The starting design was a 64-residue helical minibinder against a transcobalamin-like C-terminal domain-containing protein from Streptococcus. Structures and binding outcomes alike were computed, and none was measured.

Target sequence: MKKMLKPVILASSLFLLAACAKDDANKKPEADEVKVTVSVKPEGEKADKKEVIVDQDDSVLEALDEAFDVEDDNGFVTEIEGHKQDPAKNLYWMYKVNGKMANKGAEENIVKDGDKIEFYQEVSN

Starting design: GLSTKDIIKIILKILKNLQKQLDDIEKEIKKEDDDNEDIIEIIDDIQIILYIMQIKLYALLKKN

In silico complex, binder last:
Amino acid sequence: MKKMLKPVILASSLFLLAACAKDDANKKPEADEVKVTVSVKPEGEKADKKEVIVDQDDSVLEALDEAFDVEDDNGFVTEIEGHKQDPAKNLYWMYKVNGKMANKGAEENIVKDGDKIEFYQEVSN
Amino acid sequence: GLSTKDIIKIILKILKNLQKQLDDIEKEIKKEDDDNEDIIEIIDDIQIILYIMQIKLYALLKKN
Repeated sequence: MKKMLKPVILASSLFLLAACAKDDANKKPEADEVKVTVSVKPEGEKADKKEVIVDQDDSVLEALDEAFDVEDDNGFVTEIEGHKQDPAKNLYWMYKVNGKMANKGAEENIVKDGDKIEFYQEVSN
Repeated sequence: GLSTKDIIKIILKILKNLQKQLDDIEKEIKKEDDDNEDIIEIIDDIQIILYIMQIKLYALLKKN
């Protein structure tokens, strides 16, 4: 009967991965995490707002996806929480960071600690 | 002839290249002279326009 050894090995592997610090702090970078606020306002609805903690090099898209259910196309948000864009009505998802209109795709914009990120649907003529 | 999809893809490539060039120019301006805030603001405004154009073009491309 050889069944008892294999479960132990599996559990040890998971513990080893979780205990990577056991490898002696070769370089133990401080996990520079940032906290940001992400709000989502679908057309005709109230904004829903969440705080999330992400890594310091995470994008706005990653922060959004951490807080809400998101679909994107080439890093451009097309749907949040089931609310799709509607090109026939010129209705698109746009976003601001700290009150300033975004000038690049959410995947290219890196968050900073304390950022207030606001996604909203807007008619864009 | 070029299809509508082909034309959209060509325009998207042009807009992406332009956005990258403007980003690179902005980084170079910031390295050399902090007094160029007016030019940086104009570049940011252009990038907002390019960003909005890309949103619309990707949406058109997805409609098939």

The binder's second helix lay across the target's strands and neighbouring loops. Binder Tyr51 packed against target Phe76, Tyr95 and the loop from Ala102 to Gly105, while binder Gln54, Ile55 and Tyr58 also rested on Phe76. At one end, binder Asp44, Gln47 and, from the first helix, Gln19 hydrogen-bonded to target Asn103. At the other, binder Lys56 reached target Tyr92 and Ser124, and binder Ala59 met Pro87. Throughout, residues numbered up to 64 are the binder's, and higher numbers are the target's.

## Step 1: positions 47, 51 and 55

With Q47K, Y51F and I55Q, predicted affinity for the target rose sharply, and this variant became the current lead. Ile55 had only packed on target Phe76 and Tyr92. Gln55 kept the Phe76 contact and hydrogen-bonded to Gln85 and the backbone of Val77 and Trp93, suggesting that an amide could satisfy strand groups that a hydrocarbon could not. Phe51 retained the tyrosine's contacts and added Met101, while Lys47 still packed on Asn103 but lost the hydrogen bond. Binder Ile52 and Tyr58 also gained contacts. The improvement could not be assigned to any single substitution.

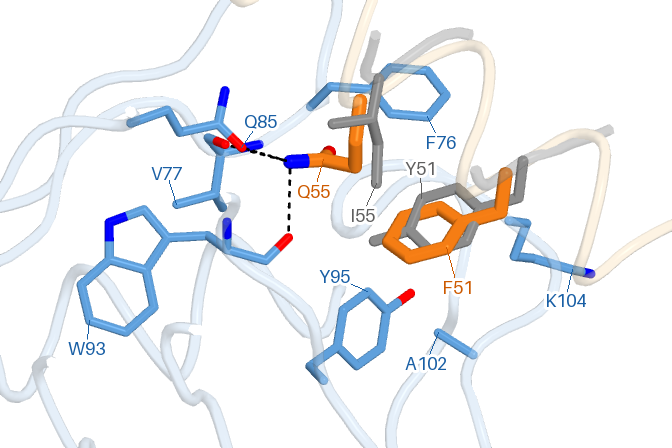
Y51F and I55Q near target Phe76, Val77, Gln85, Trp93 and Tyr95, with old side chains gray, new ones orange and target residues blue. Each close-up shows one of several predicted models, with close polar atoms joined by dashes; the text follows the consensus of the predictions, so the two can differ.

## Step 2: position 58

On this prediction, Y58R would make binding much weaker, so the current lead stayed. Binder Tyr58 had packed on target Asp73, Asn74 and Phe76 and hydrogen-bonded to Asn74. Arginine reached the same residues but traded that bond for a salt bridge with Asp73. The charge pair apparently could not replace a rigid ring lying against Phe76.

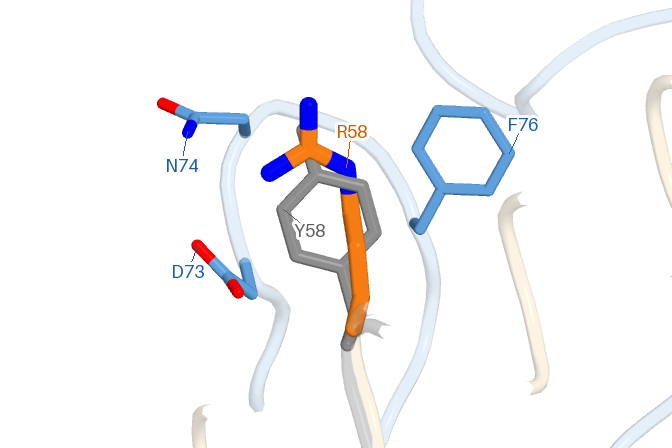
Y58R beside target Asp73, Asn74 and Phe76.

## Step 3: positions 54, 56 and 59

Q54K, K56Y and A59S likely made the binder far looser than the current lead, and were dropped. The variant could not be placed reliably on the target, so its contacts were unknown. Previously, Gln54 had packed on target Phe76, Lys56 had lain along Tyr92 and hydrogen-bonded to Ser124, and Ala59 had nestled among Gln85, Pro87 and Tyr92.

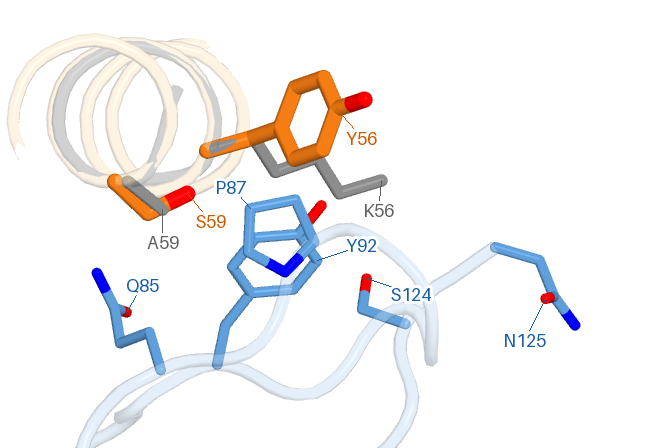
A59S and K56Y laid onto the earlier design's pose, near target Gln85, Pro87, Tyr92 and Ser124.

## Step 4: positions 19, 56 and 59

Under the Q19N, K56L and A59V variant, the modelled interaction was strongly disfavoured, and the current lead was kept. Again no dependable binding mode emerged. Gln19, which in the lead hydrogen-bonded to target Glu108, was shortened. Leucine lacked the amine that let Lys56 bond to Ser124, and valine may have crowded the space by Pro87.

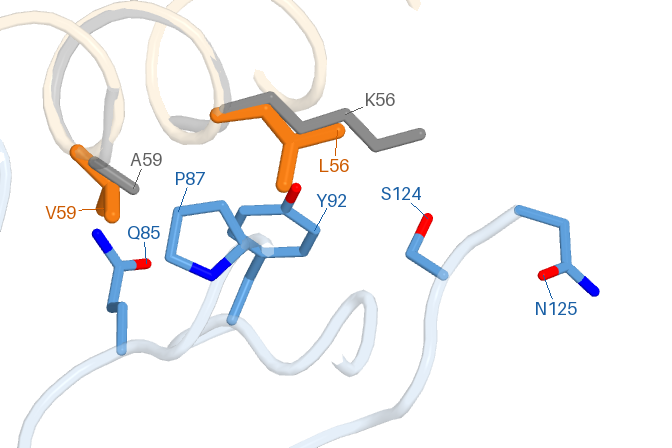
A59V and K56L laid onto the earlier design's pose, near target Gln85, Pro87, Tyr92 and Ser124.

## Step 5: positions 48, 56 and 59

Relative to the current lead, I48H, K56I and A59W greatly weakened the predicted association and were discarded. The complex was too uncertain to interpret. Histidine put a polar ring where Ile48 had packed on target Met101 and Asn103, position 56 again lost its amine, and tryptophan may have been too bulky for the alanine's niche.

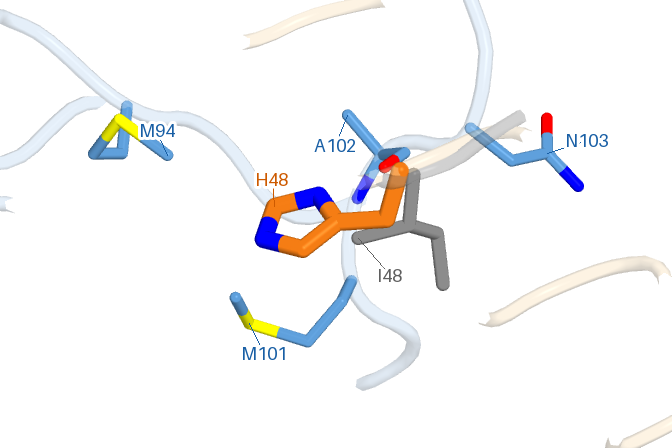
I48H beside target Met94, Met101, Ala102 and Asn103.

## Step 6: positions 56, 58 and 59

Given K56L, Y58I and A59F, the variant was expected to fall far short of the current lead in binding, and was set aside. No trustworthy pose was found. Losing Lys56's bonds to target Ser124, removing the ring beside Phe76 and adding bulk near Pro87 were all plausible causes.

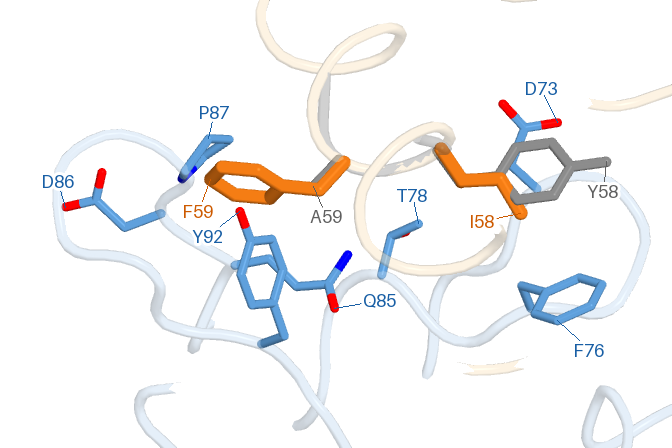
A59F and Y58I laid onto the earlier design's pose, near target Asp73, Phe76, Gln85, Pro87 and Tyr92.

## Step 7: position 61

With L61K, predicted affinity rose, and the variant became the current lead. Binder Leu61 had only grazed target Asp73, whereas lysine formed a salt bridge with it. A long, positive side chain probably suited this acidic edge of the site, and here it displaced no substantial packing.

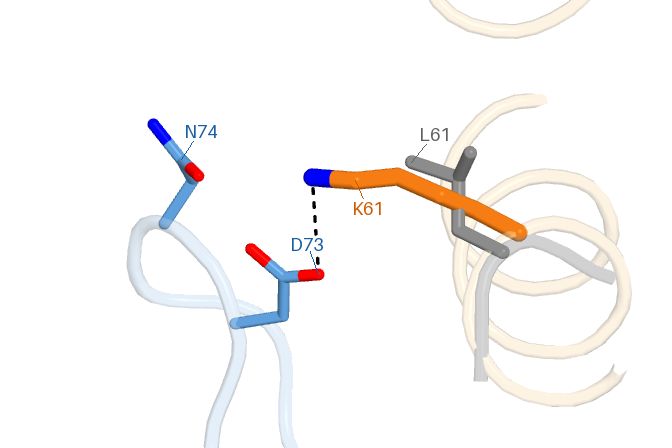
L61K beside target Asp73 and Asn74.

## Step 8: position 58 with Lys61 present

On this prediction, Y58R would make binding much weaker, and the current lead kept its tyrosine. That ring had packed on target Asp73, Asn74 and Phe76, and the arginine variant had no reliable placement. Competition with binder Lys61 for Asp73 was possible, but step 2 had shown a large loss without that lysine.

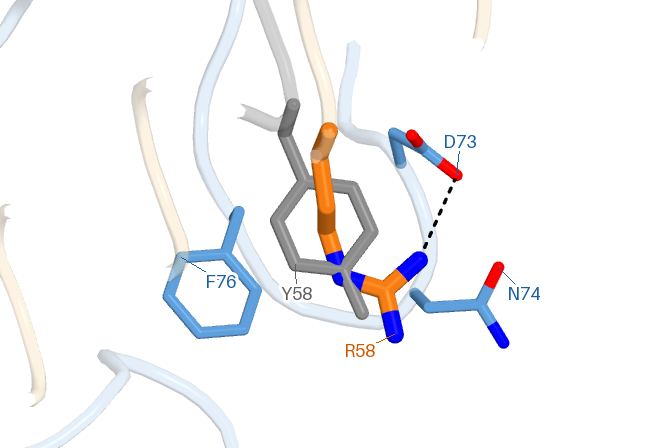
Y58R near target Asp73, Asn74 and Phe76.

## Step 9: position 48

I48V likely made the binder neither tighter nor looser than the current lead, which retained isoleucine. Valine packed on target Met101 and Asn103 just as isoleucine had, so the extra carbon seemed to contribute little.

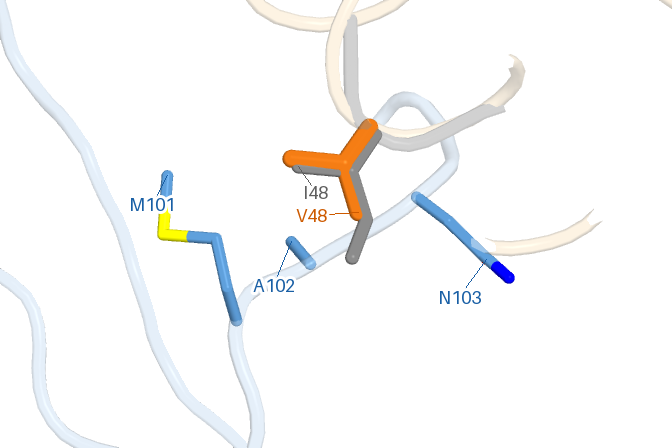
I48V beside target Met101, Ala102 and Asn103.

## Step 10: positions 44, 56 and 58

Under the D44Y, K56N and Y58F variant, the computed interaction was heavily disfavoured, leaving the current lead in place. How it sat was unresolved. Asp44 had paired with target Lys100 and hydrogen-bonded to Asn103, and Phe58 preserved the ring that had lain on Phe76. Asparagine may have been too short to span Tyr92 and Ser124 as Lys56 did. Unlike the earlier changes at 56, this one came with Ala59 intact, adding to the suspicion that the lysine mattered.

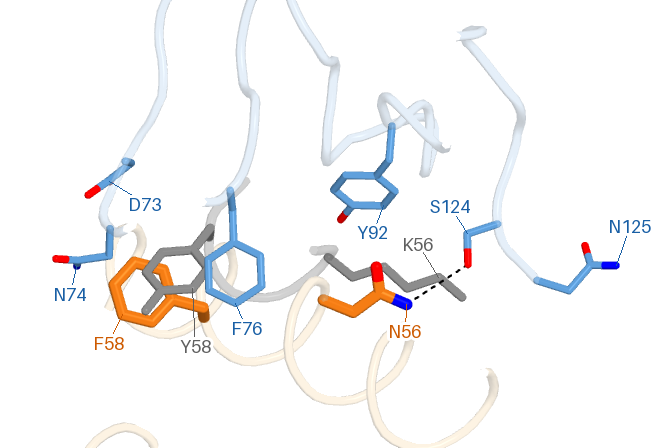
Y58F and K56N near target Asp73, Asn74, Phe76, Tyr92 and Ser124.

## Step 11: positions 19, 55 and 58

Relative to the current lead, Q19A, Q55I and Y58R greatly weakened the modelled association and were not kept. Ala19 lost the bond to target Glu108. Ile55 packed on Phe76 and Tyr92 but gave up the hydrogen bonds to Val77, Gln85 and Trp93. Arg58 formed a salt bridge with Asp73 but left Asn74, and packing by binder Phe51, Ile52 and Ala59 thinned. Since Y58R was costly alone, the other substitutions' share was unclear.

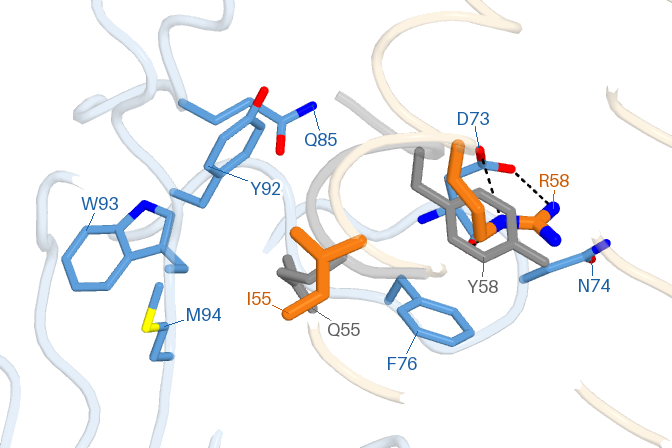
Q55I and Y58R near target Asp73, Asn74, Phe76, Gln85, Tyr92 and Trp93.

## Step 12: positions 55, 58 and 62

Given Q55I, Y58R and K62R, the variant was expected to bind far less well than the current lead, which stood. Ile55 again lacked the glutamine's hydrogen bonds, and Arg58 packed only on target Phe76. Arg62 reached Asp73 and Thr78, where Lys62 had hardly engaged the target, but this peripheral gain apparently could not offset the central losses. Binder Gln19, Asp44 and Phe51 also lost contacts.

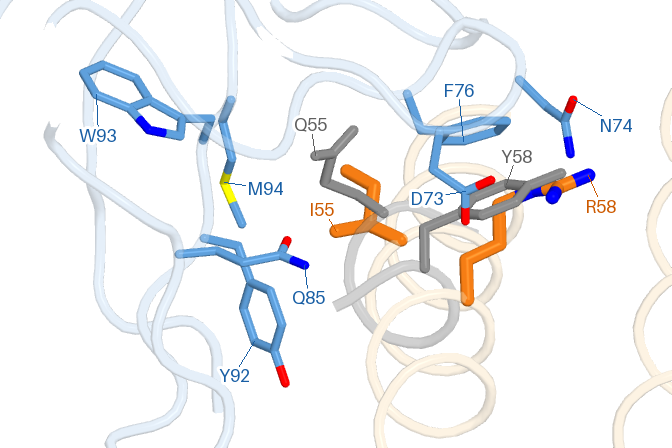
Q55I and Y58R beside target Asp73, Phe76, Gln85, Tyr92 and Trp93.

## Step 13: position 61

With K61Y, predicted affinity fell, so the current lead kept its lysine. The salt bridge to target Asp73 disappeared, and tyrosine merely brushed that residue, as leucine had. Together with step 7, this suggested that charge mattered more than bulk here.

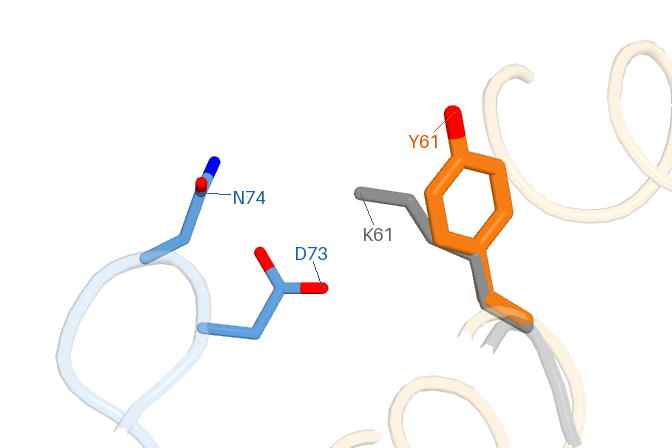
K61Y beside target Asp73 and Asn74.

## Step 14: positions 48, 51 and 54

On this prediction, I48V, F51Y and Q54I would make binding much weaker, and none was carried forward. The contacts offered little explanation: Val48 and Ile54 kept their predecessors' partners, Tyr51 added target Met94, and only Gln19's bond to Glu108 was lost. As I48V had been neutral alone, suspicion fell on the other substitutions. The tyrosine hydroxyl may have been costly to bury, or the branched isoleucine may have fitted poorly against Phe76.

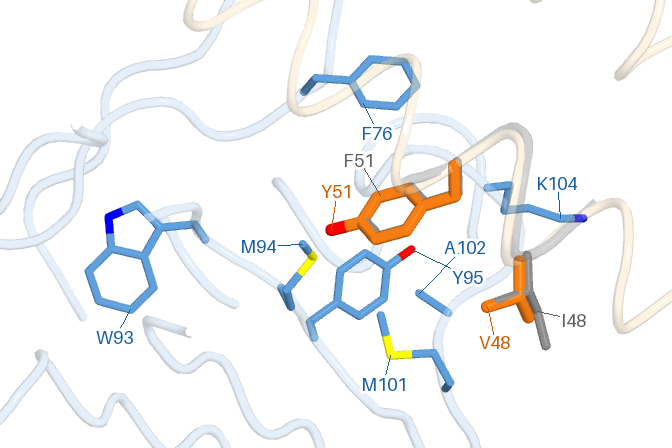
F51Y and I48V near target Phe76, Met94, Tyr95, Met101 and Ala102.

## Step 15: positions 44, 54 and 62

D44N, Q54N and K62A likely made the binder tighter, and this variant became the current lead. Asn44 kept the hydrogen bond to target Asn103 but lost the Lys100 salt bridge, Asn54 still packed on Phe76, and Ala62 made no lasting contact.

Elsewhere, binder Phe51 gained Met94, the Gln55 backbone bonded to Gln85, and Gln19 switched from Glu108 to the Asn103 backbone. Ile52 lost Met101, and Lys56 lost a hydrogen bond to Ser124. A small reseating of the helix may have helped, but no individual substitution could be credited.

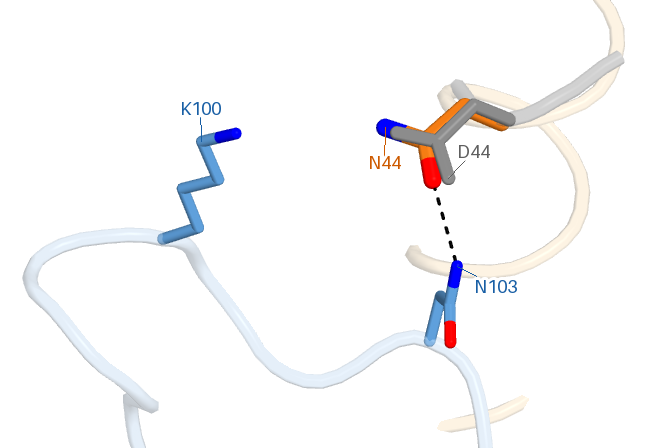
D44N beside target Lys100 and Asn103.

## Step 16: positions 51, 52 and 55

Under the F51Y, I52P and Q55I variant, the predicted interaction was strongly disfavoured, and the current lead was unchanged. Tyr51 lost target Met101 and Asn103, and Ile55 again forfeited the hydrogen bonds to Val77, Gln85 and Trp93. Pro52 still touched Met94, but proline lacks the backbone hydrogen that a helix needs. Distortion might explain why binder Ala59 and Leu60 also lost packing.

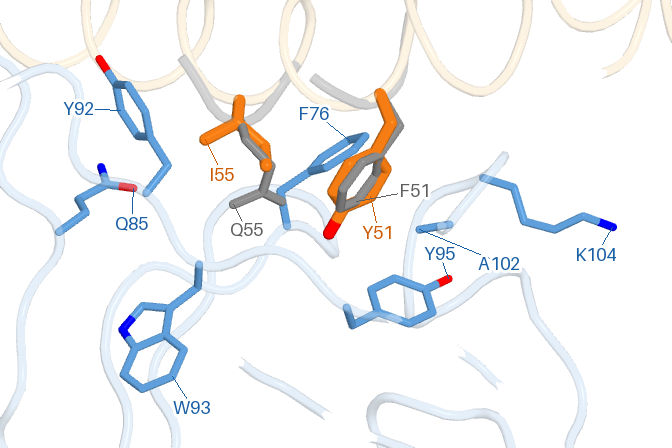
F51Y and Q55I near target Phe76, Gln85, Tyr92, Trp93 and Tyr95.

## Step 17: positions 51, 52 and 61

Relative to the current lead, F51N, I52L and K61R greatly weakened the computed association and were dropped. No credible pose remained. Leu52 preserved the hydrophobic character that had met target Met94, and Arg61 the charge that had paired with Asp73. The likeliest cause, though not isolated, was replacing the broadly packed Phe51 ring with a small polar group.

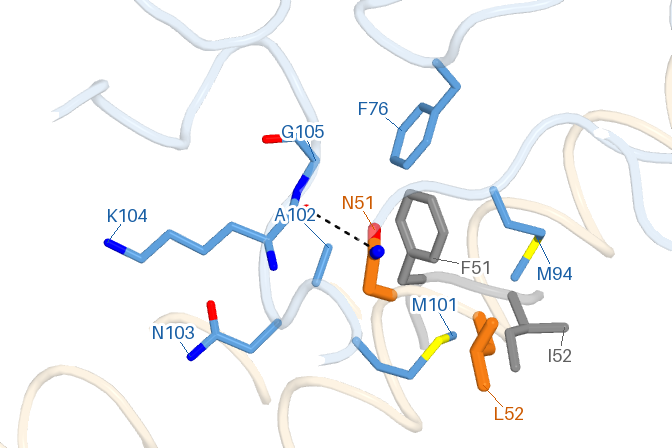
F51N and I52L near target Phe76, Met94, Met101 and Asn103.

## The resulting design and what the target favours

The best design overall came from step 15 and carried D44N, Q47K, Y51F, Q54N, I55Q, L61K and K62A. It was predicted to bind far better than the start, with a confidently modelled interface.

Final design: GLSTKDIIKIILKILKNLQKQLDDIEKEIKKEDDDNEDIIEIINDIKIILFIMNQKLYALKAKN

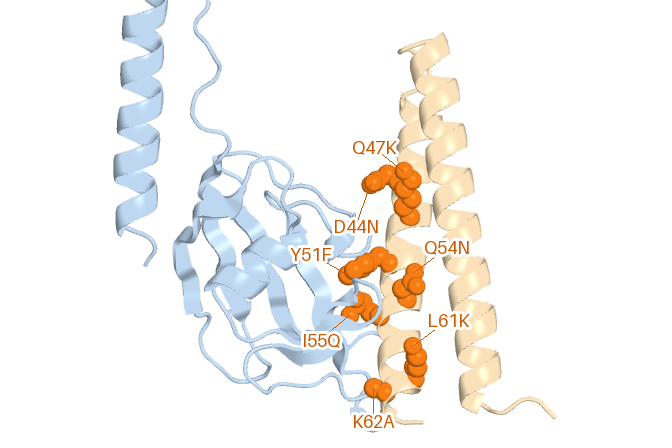
The final complex, with the target pale blue, the binder pale orange and side chains that differ from the start shown as orange spheres.

The predictions favoured a helix that surrounded target Phe76 with binder Phe51, Gln55 and Tyr58. Phe51 filled the space between the strands and the Met101 to Gly105 loop, Gln55 hydrogen-bonded to the strand backbone and Gln85, and Tyr58 supplied a ring beside Asn74. Lysine was preferred at 61, opposite target Asp73. Positions 58 and 61 were supported by single substitutions, whereas the preferences at 51 and 55 were inferred from combinations.

Around that core, the predictions favoured keeping Lys56 along target Tyr92 and a small Ala59 by Pro87, although neither was varied alone. Isoleucine or valine served at 48, with Ile52 against Met94 and amides at 19, 44 and 54. The Lys100 salt bridge appeared dispensable. The clearest choices to avoid were arginine at 58, even when it formed a salt bridge, and leucine or tyrosine at 61. Returning to Tyr51 or Ile55, putting asparagine at 51 or proline at 52, replacing Lys56 and enlarging Ala59 each occurred only in variants predicted to bind far more weakly.